A nanobody against an Agrococcus YlxR family protein

The binder covers a mixed surface on a YlxR family protein from Agrococcus: a helical face of aromatic and acidic side chains, the loop that follows it, and neighbouring strands and loops bearing arginines. The binder is a 116-residue nanobody (VHH). All structures and binding outcomes here are computed, and none is measured.

Target sequence, possibly one domain of the protein: MRTCLGCRKREAPSELLRLVARAGFATADQRRRLPGRGAWVHPTAECLAKAEPRLRRALKSDALDTSHLREYAELDSTESQNEGMKHTMDN

Starting binder: QVQLVESGGGLVRTGGSLRLSCAASGSDVSIFLAKWYRQAPGLQREWIATINIFGNTAYASSVEGRFTGSRENEETVYLYLNNLEPEDTAVYYCEVRIAARGRTYWGQGTQVTVSS

Computed backbone of the complex, before any changes:
């Protein structure tokens, strides 16, 4: 059993996503093959959002980049989301 | 070094089907977000499908019900194209986000041609 870092409920590991620190990024370890300290989170936007502010402490990585976690649940993405605000090109 | 290759395009008759593949190779290539786009000659590139790390999908209305995206594994996603129409003729591209890289990768594209 593992505890979800987001909602703090206990689950079988098969129900959770393992996250590790890899190359300075919070990285999904879908096959449970990456070495190091892991955090476990329900594969939902809600639990990922709740877990995000706790990940640096949980993985003992103060400089951890967690910014792409919000993209894990993304479904309605276009190129404009990756480019930022297109209408601000005029300086 | 990451390489991203689309494949599976070709010439098919109206009503036919194809399976497109988008495969990443290299060290530590785990796709957490895949999007499919297409571009017909003279038109802007059009988003058509998203497949997230959980296997959830979303589609543009122009293809919903006919196209199906799926994940085979961490390195490969598919786009199944069914009931193809001449208007589906385009170069199809995948865009992926790889967990250990913090950046976006694009393939070179695969041509789909639908004859009437």
């Amino acid at each position: 059993m593992r505890t979800c870092l987001g909602c703090r409920k206990r689950e079988a590991p098969s129900e959770l996503l393992r996250l590790v620190a890899r190359a300075g990024f919070a990285t999904a370890d879908q096959r449970r093959r990456l070495p190091g300290r892991g955090a476990w989170v329900h594969p939902t936007a809600e639990c990922l959002a709740k877990a995000e502010p706790r990940l640096r402490r949980a993985l003992k990585s103060d400089a951890l980049d967690t910014s792409h976690l919000r993209e894990y649940a993304e479904l309605d993405s276009t190129e404009s989301q990756n480019e930022g605000m297109k209408h601000t090109m005029d300086n | 070094q990451v390489q991203l290759v689309e494949s599976g395009g070709g010439l098919v008759r109206t009503g036919g089907s194809l399976r497109l593949s988008c495969a990443a190779s290299g060290s530590d290539v785990s796709i957490f977000l895949a999007k499919w786009y297409r571009q017909a000659p003279g038109l802007q590139r059009e988003w058509i499908a998203t497949i997230n790390i959980f296997g959830n999908t979303a589609y543009a209305s122009s293809v919903e019900g006919r196209f199906t995206g799926s994940r085979e594994n961490e390195e490969t996603v598919y786009l199944y194209l069914n009931n193809l129409e001449p208007e589906d003729t385009a170069v199809y591209y995948c865009e992926v986000r790889i967990a250990a890289r913090g950046r976006t990768y694009w393939g070179q594209g695969t041509q789909v041609t639908v004859s009437s």

Numbering is sequential along each chain, with no antibody scheme applied. Every substitution is in the binder, and each variant is built on and compared with the template, the best design so far.

In the first variant, tyrosine in place of Phe32, lysine in place of Ile53 and glutamine in place of Arg97 are predicted to render the binder far less sticky toward the target. No reliable pose emerges. In the template, CDR1's Phe32 rests against target His68, Glu71 and Tyr72, CDR2's Ile53 meets target Gln30 and Tyr72, and CDR3's Arg97 pairs with target Glu71. Putting a charge beside an aromatic ring while removing a salt bridge may both be costly.

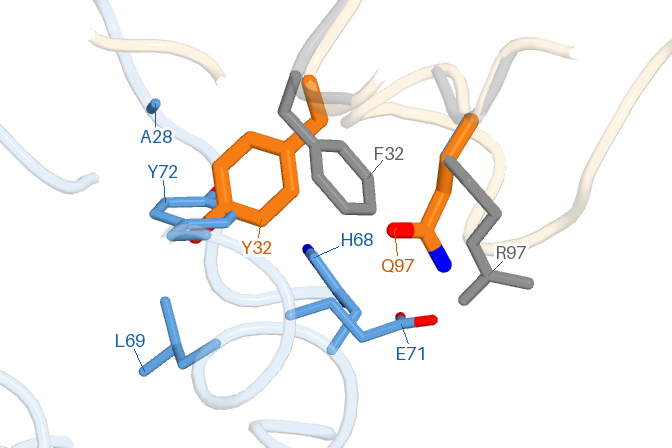
Tyr32 and Gln97 laid onto the earlier pose near target His68, Glu71 and Tyr72, with old side chains gray, new ones orange and target residues blue. Each close-up shows one of several predicted models, with close polar atoms joined by dashes; the text counts only contacts that most of the models share.

With histidine in place of Ala99, the binder is predicted to bind much more tightly. The CDR3 alanine packs only against target Thr27, whereas histidine also reaches Ala28 and Tyr72 and hydrogen-bonds to the latter. The backbone of binder Ala100 gains a bond to target His68, though framework Glu74 stops packing on target Gln30. A polar ring seems to fill space that a methyl group leaves empty. This variant becomes the template.

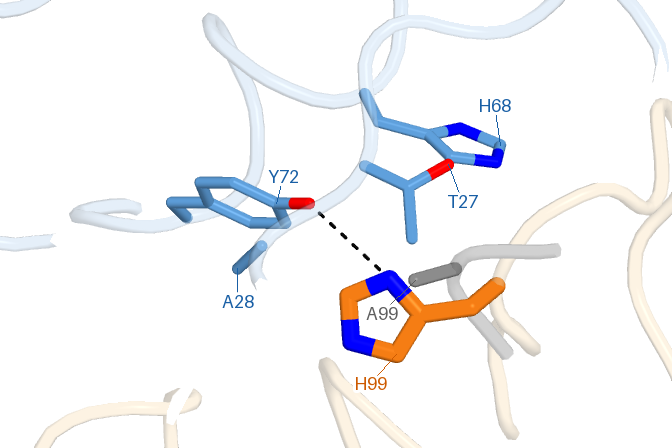
Histidine in place of Ala99, with target Thr27, Ala28, His68 and Tyr72.

Against the template, tyrosine in place of Phe32, threonine in place of Ala100 and glycine in place of Arg103 are predicted to leave a poorer binder. Tyr32 keeps the ring's packing and adds hydrogen bonds to target His68 and Glu71. Thr100 packs on target Ala23 and Phe25 but lacks the backbone bond to His68, and binder His99 leaves target Ala28. Position 103 has no steady contact either way. The disturbance to CDR3 may outweigh the new bonds.

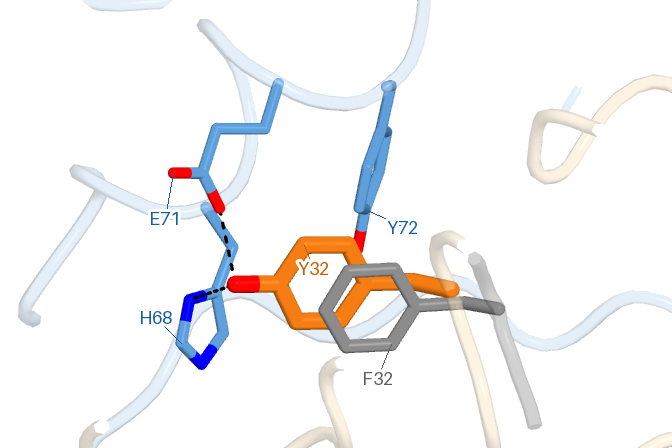
Tyrosine in place of Phe32, with target His68, Glu71 and Tyr72.

Given glutamate in place of Ile98 and lysine in place of Arg101, the variant is expected to fall far short of the template. Both original CDR3 residues only graze the target. Glu98 makes no lasting contact and Lys101 packs on target Phe25, but the pose shifts and binder Ala100 loses its bond to target His68. These positions may help shape the loop.

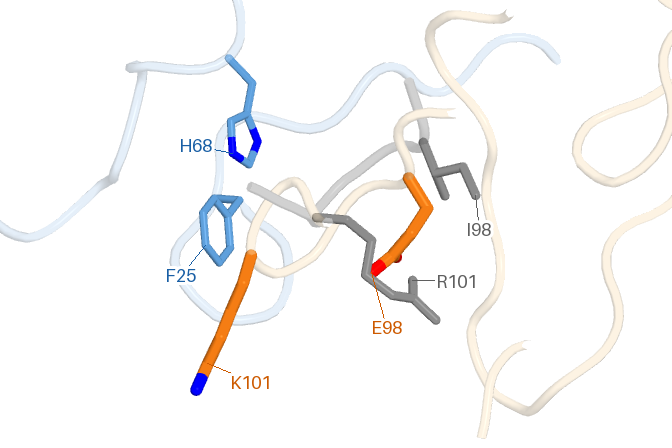
Glu98 and Lys101 in the binder, with target Phe25 and His68.

Phenylalanine in place of Asp28, methionine in place of Phe54 and histidine in place of Asn56 make the modelled binder far less sticky, with no dependable pose. Asp28 in CDR1 normally forms a salt bridge with target Arg22, which phenylalanine cannot do. In CDR2, Phe54 nestles among target Leu17, Pro43, Leu48, Tyr72 and Ala73, and Asn56 lies on target Leu75. Flexible methionine may fill that hydrophobic pocket less well than a ring.

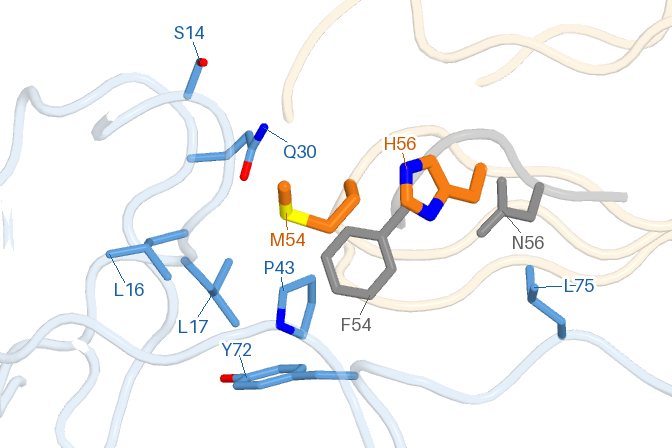
Met54 and His56 in the binder, with target Leu17, Pro43, Tyr72 and Leu75.

With arginine in place of Phe54 and asparagine in place of Thr104, predicted binding is much looser. The model settles on no trustworthy pose. Thr104 in CDR3 only brushes target Ser80, so the likelier cause is a charged side chain at the hydrophobic pocket, where shedding water is expensive.

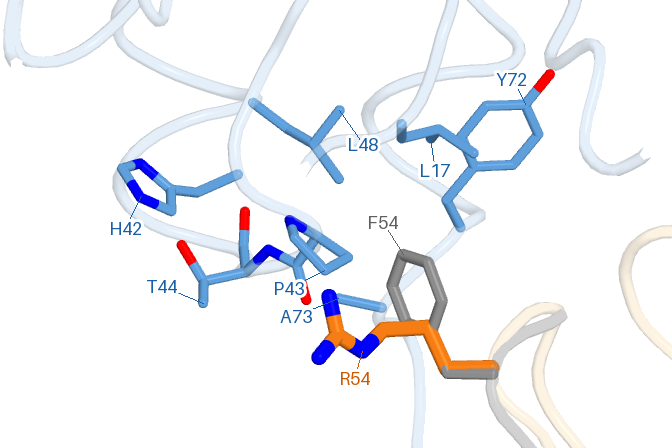
Arginine in place of Phe54, laid onto the earlier pose near target Leu17, Pro43, Leu48 and Tyr72.

Against the template, glutamate in place of Asn56 and serine in place of Ala100 are predicted to give a better binder. Glu56 lies on target Leu75 as asparagine does. Ser100 gives up the backbone bond to target His68 and only skims Ala23 and Phe25, but its neighbours His99 and Arg101 both gain backbone bonds to that histidine. CDR3 may sit more favorably, although neither substitution is tested alone. Both carry forward into the template.

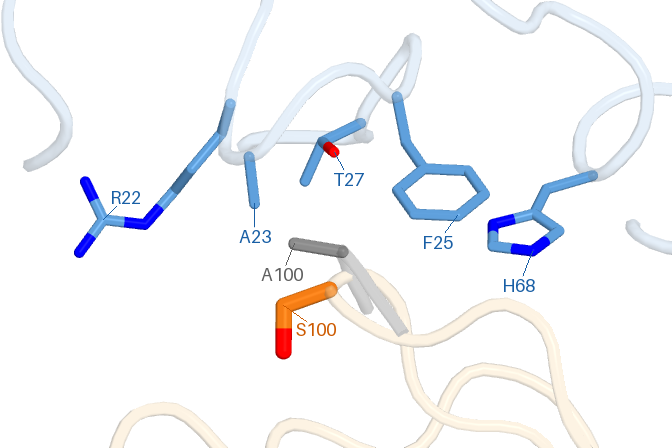
Serine in place of Ala100, with target Ala23, Phe25 and His68.

Given tyrosine in place of Phe54, leucine in place of Arg97 and threonine in place of Ser100, the variant is expected to trail the template badly. Tyr54 hydrogen-bonds to the backbone of target Tyr72 but loses packing on Leu48, Tyr72 and Ala73. Leu97 trades the salt bridge to target Glu71 for contact with His68, and Thr100 grazes target Arg22. The pose shifts, taking binder Phe32 off target His68 and Glu71 and bringing binder Glu56 near the like-charged target Glu74. The pocket may have little room for a hydroxyl.

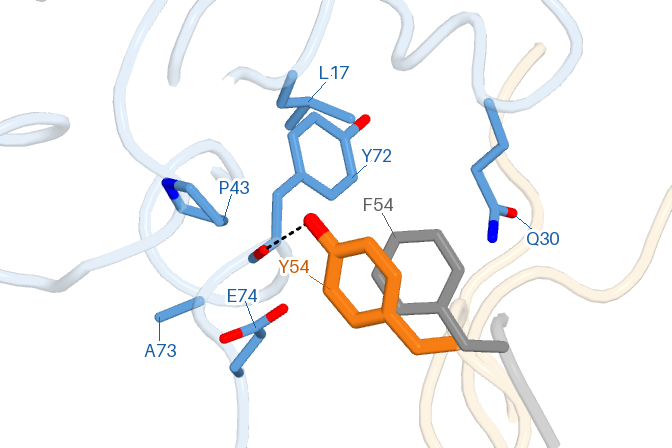
Tyrosine in place of Phe54, with the old binder laid onto the new pose near target Leu17, Pro43 and Tyr72.

Methionine in place of Phe32, valine in place of Phe54 and valine in place of Ala58 are predicted to render the binder far less sticky. No convincing pose is found. Both aromatic anchors go at once, and a branched side chain replaces the small CDR2 alanine beside target Leu75. Hydrophobicity without the matching shape appears insufficient.

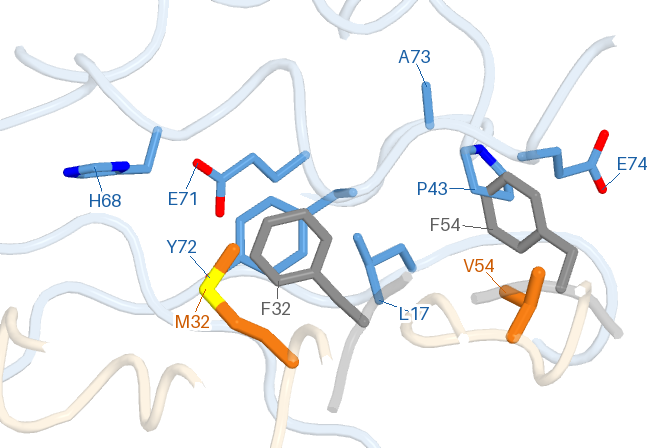
Met32 and Val54 in the binder, with target Pro43, His68, Glu71 and Tyr72.

With alanine in place of His99, the binder is predicted to bind much more loosely. This reversion keeps only the contact with target Thr27, losing those with Ala28, Tyr72 and His68, and binder Arg101 also lets go of target His68. Framework Glu74 regains contacts with target Gln30 and Arg31, apparently too little to compensate. As a lone substitution, it confirms the histidine's importance in the model.

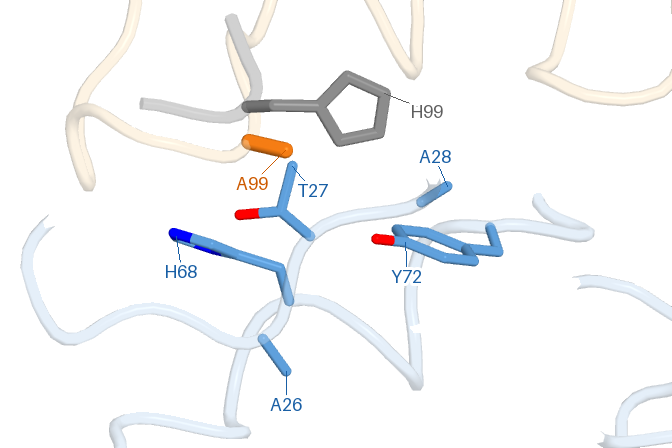
Alanine in place of His99, with target Thr27, Ala28, His68 and Tyr72.

Against the template, glutamate in place of Asp28, tyrosine in place of Phe32 and threonine in place of Ile98 are predicted to leave a far poorer binder. Glu28 keeps the salt bridge to target Arg22, Tyr32 adds a hydrogen bond to target Glu71, and binder Arg97 gains a salt bridge to target Glu74. Thr98 has no steady contact, and binder His99 loses its backbone bond to target His68. The contacts hardly explain so large a drop.

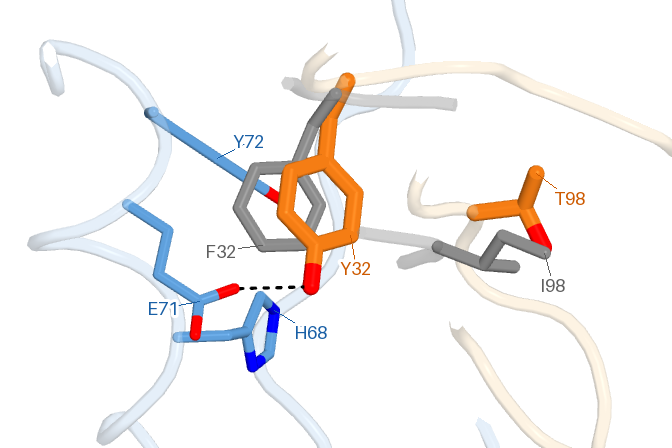
Tyr32 and Thr98 in the binder, with target His68, Glu71 and Tyr72.

Given leucine in place of Phe54, alanine in place of Gly102 and asparagine in place of Thr104, the variant is expected to fall short of the template. Leu54 keeps target Pro43, Tyr72 and Ala73 and adds Thr44, but misses Leu17 and Leu48, suggesting a partly filled pocket. Both CDR3 positions lose their faint contacts. In the shifted pose, binder Asn52 and Arg71 gain hydrogen bonds, while Ile53 and His99 lose backbone bonds to target Gln30 and His68 respectively.

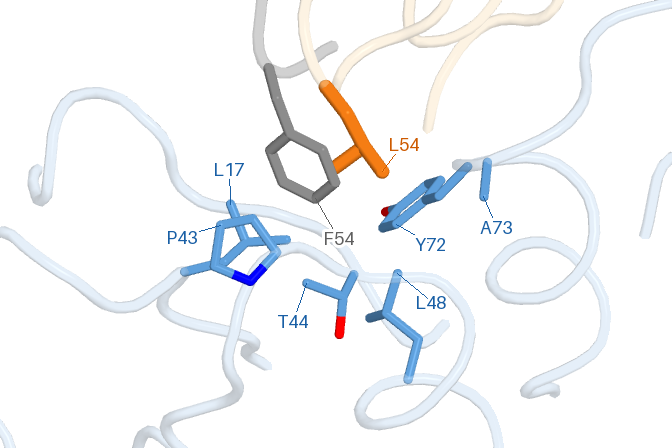
Leucine in place of Phe54, with target Leu17, Pro43, Thr44 and Leu48.

Threonine in place of Lys35, with leucine in place of both Ser100 and Arg101, makes the computed binder far less sticky, and its pose is uncertain. Lys35 in CDR1 ordinarily forms a salt bridge with target Glu74 and bonds to the backbone of target Thr78. Short, neutral threonine is unlikely to replace it along this acidic stretch, and the leucines may unsettle the CDR3 backbone beside target His68.

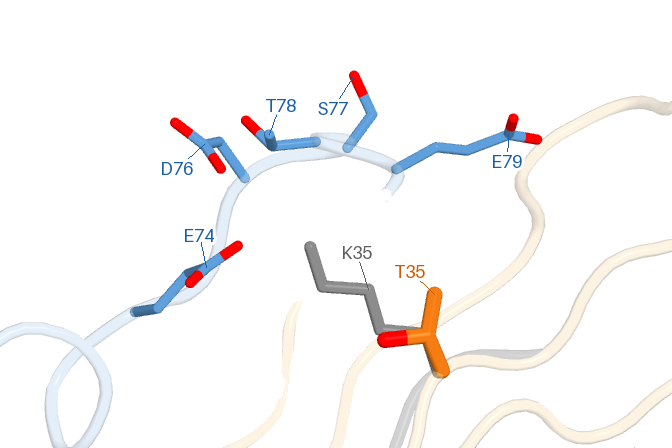
Threonine in place of Lys35, laid onto the earlier pose near target Glu74, Asp76 and Thr78.

With phenylalanine in place of Leu33, proline in place of Asn52 and tyrosine in place of Ala58, predicted binding is much looser. No credible pose results. The original CDR1 and CDR2 residues line the target loop, Leu33 at Glu74, Asn52 at Ala73 and Leu75, and Ala58 at Leu75. Two bulky rings and a rigid proline may crowd this close fit.

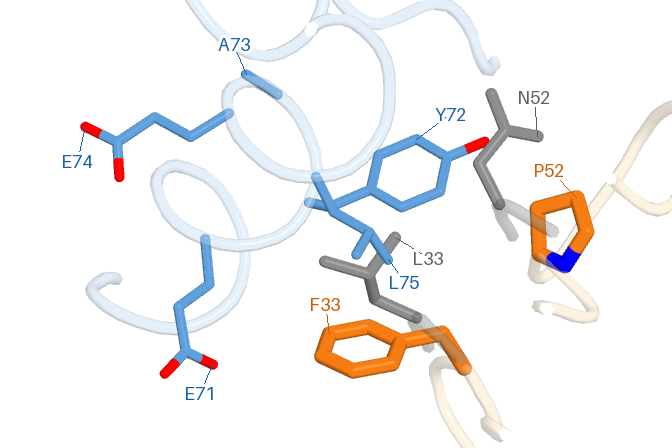
Phe33 and Pro52 in the binder, with target Ala73, Glu74 and Leu75.

Against the template, arginine in place of Leu33 and tyrosine in place of Ser100 are predicted to leave a much poorer binder. Arg33 adds salt bridges to target Glu71 and Glu74, Tyr100 engages target Arg22 and Thr27, and CDR2 gains bonds to the target backbone. Binder His99 loses its backbone bond to target His68. Arginine might crowd the positive charges of binder Lys35 and Arg97, but the contacts leave the result largely unexplained.

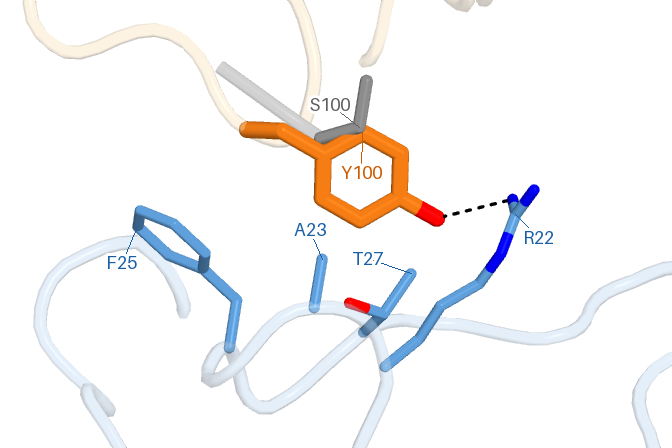
Tyrosine in place of Ser100, with target Arg22, Phe25 and Thr27.

Given tyrosine in place of Phe32, alanine in place of Ile53 and asparagine in place of Glu56, the variant is expected to fall well below the template by a wide margin. Its pose cannot be placed with confidence. Asn56 restores the starting residue beside target Leu75. Ala53 probably leaves a gap against target Gln30 and Tyr72, while Tyr32 alters another partner of that same target tyrosine.

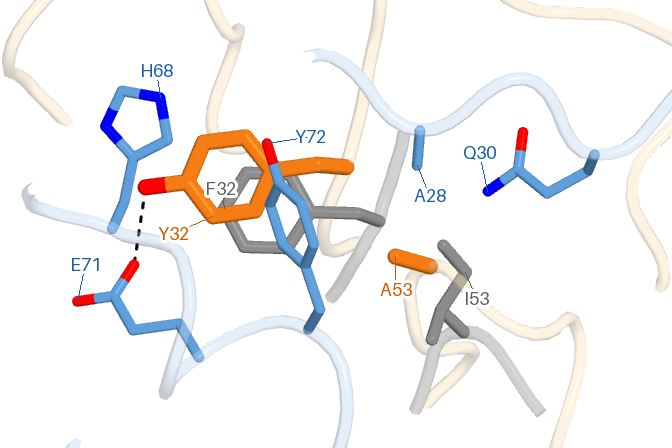
Tyr32 and Ala53 in the binder, with target Gln30, His68 and Tyr72.

Leucine in place of Ile53, threonine in place of Glu56 and serine in place of Thr104 are predicted to render the binder stickier. Leu53 retains isoleucine's contacts, reaches target Ala28 and adds a backbone-to-backbone bond with target Tyr72. Thr56 stays on target Leu75, and Ser104 has no steady contact. Binder Asn52 gains a bond to the backbone of target Ala73, while Thr50 loses one to target Asp76. Leucine's different branching may seat CDR2 more closely, though the credit cannot be divided. All three join the template.

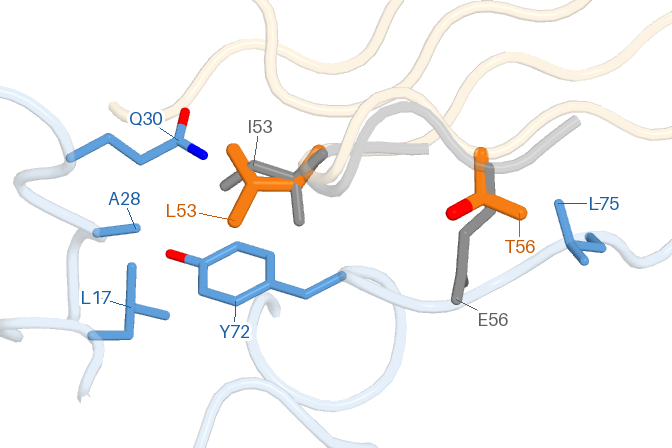
Leu53 and Thr56 in the binder, with target Ala28, Gln30, Tyr72 and Leu75.

With leucine in place of Ile98 and glutamate in place of Gly102, the binder is predicted to bind more loosely. Leu98 grazes target His68 as isoleucine does. Glu102 packs on target Phe25 but comes close to target Asp65, and the pose shifts. Charge repulsion or the loss of glycine's flexibility could be responsible.

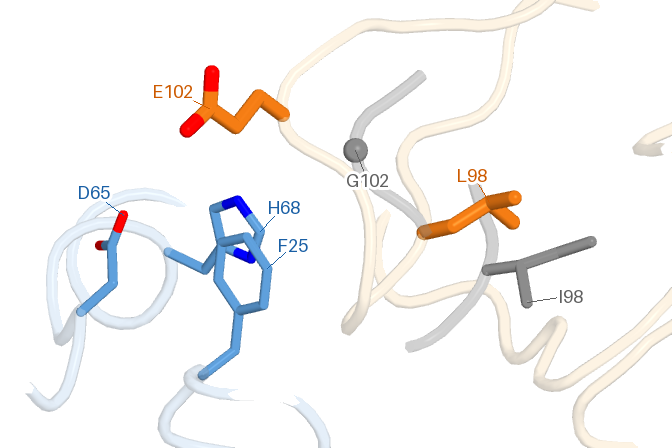
Leu98 and Glu102 in the binder, with target Phe25, Asp65 and His68.

Against the template, proline in place of Phe32 is predicted to leave a far poorer binder. Proline keeps target Tyr72 but loses His68 and Glu71. The pose shifts and forms some new contacts, yet binder Leu33, Phe54 and His99 lose their packing on target Glu74, Tyr72 and Ala28 respectively. The phenyl ring, or the backbone freedom that proline removes, seems to hold the surrounding interface in place.

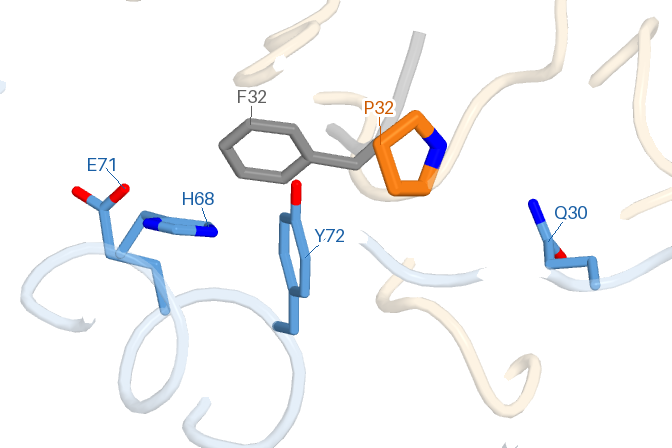
Proline in place of Phe32, with target His68, Glu71 and Tyr72.

The best design overall carries Leu53, Thr56, His99, Ser100 and Ser104. It has a confidently modelled interface and is predicted to bind far better than the starting binder.

Final binder: QVQLVESGGGLVRTGGSLRLSCAASGSDVSIFLAKWYRQAPGLQREWIATINLFGTTAYASSVEGRFTGSRENEETVYLYLNNLEPEDTAVYYCEVRIHSRGRSYWGQGTQVTVSS

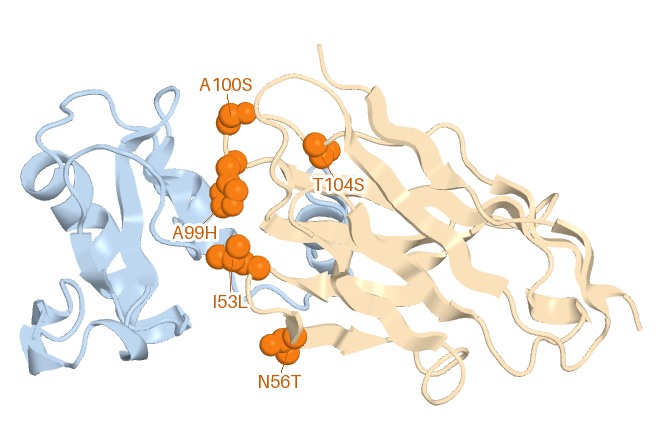
The final complex, with the target pale blue, the binder pale orange and side chains that differ from the start as orange spheres.

The predictions favor a binder that surrounds target Tyr72 with phenylalanine at 32 and 54, a large aliphatic side chain such as leucine at 53, and histidine at 99. Single substitutions support His99 and Phe32 directly. The case for Phe54, which fills the pocket by target Leu17, Pro43 and Leu48, rests on combined substitutions, as does that for Leu53.

Around this core, the favored design pairs binder Asp28, Lys35, Arg97 and Glu74 with target Arg22, Glu74, Glu71 and Arg31 respectively. It keeps modest side chains at binder positions 33, 52, 56 and 58 along the target's Ala73 to Leu75 loop, and a small residue at 100 in a CDR3 whose backbone bonds to target His68. The predictions discourage charge at 53 or 54, proline at 32, bulk against that target loop and an acid near target Asp65. Extra polar contacts are no guarantee, since every variant with Tyr32 or Arg33 is predicted to bind less well, though always alongside other substitutions.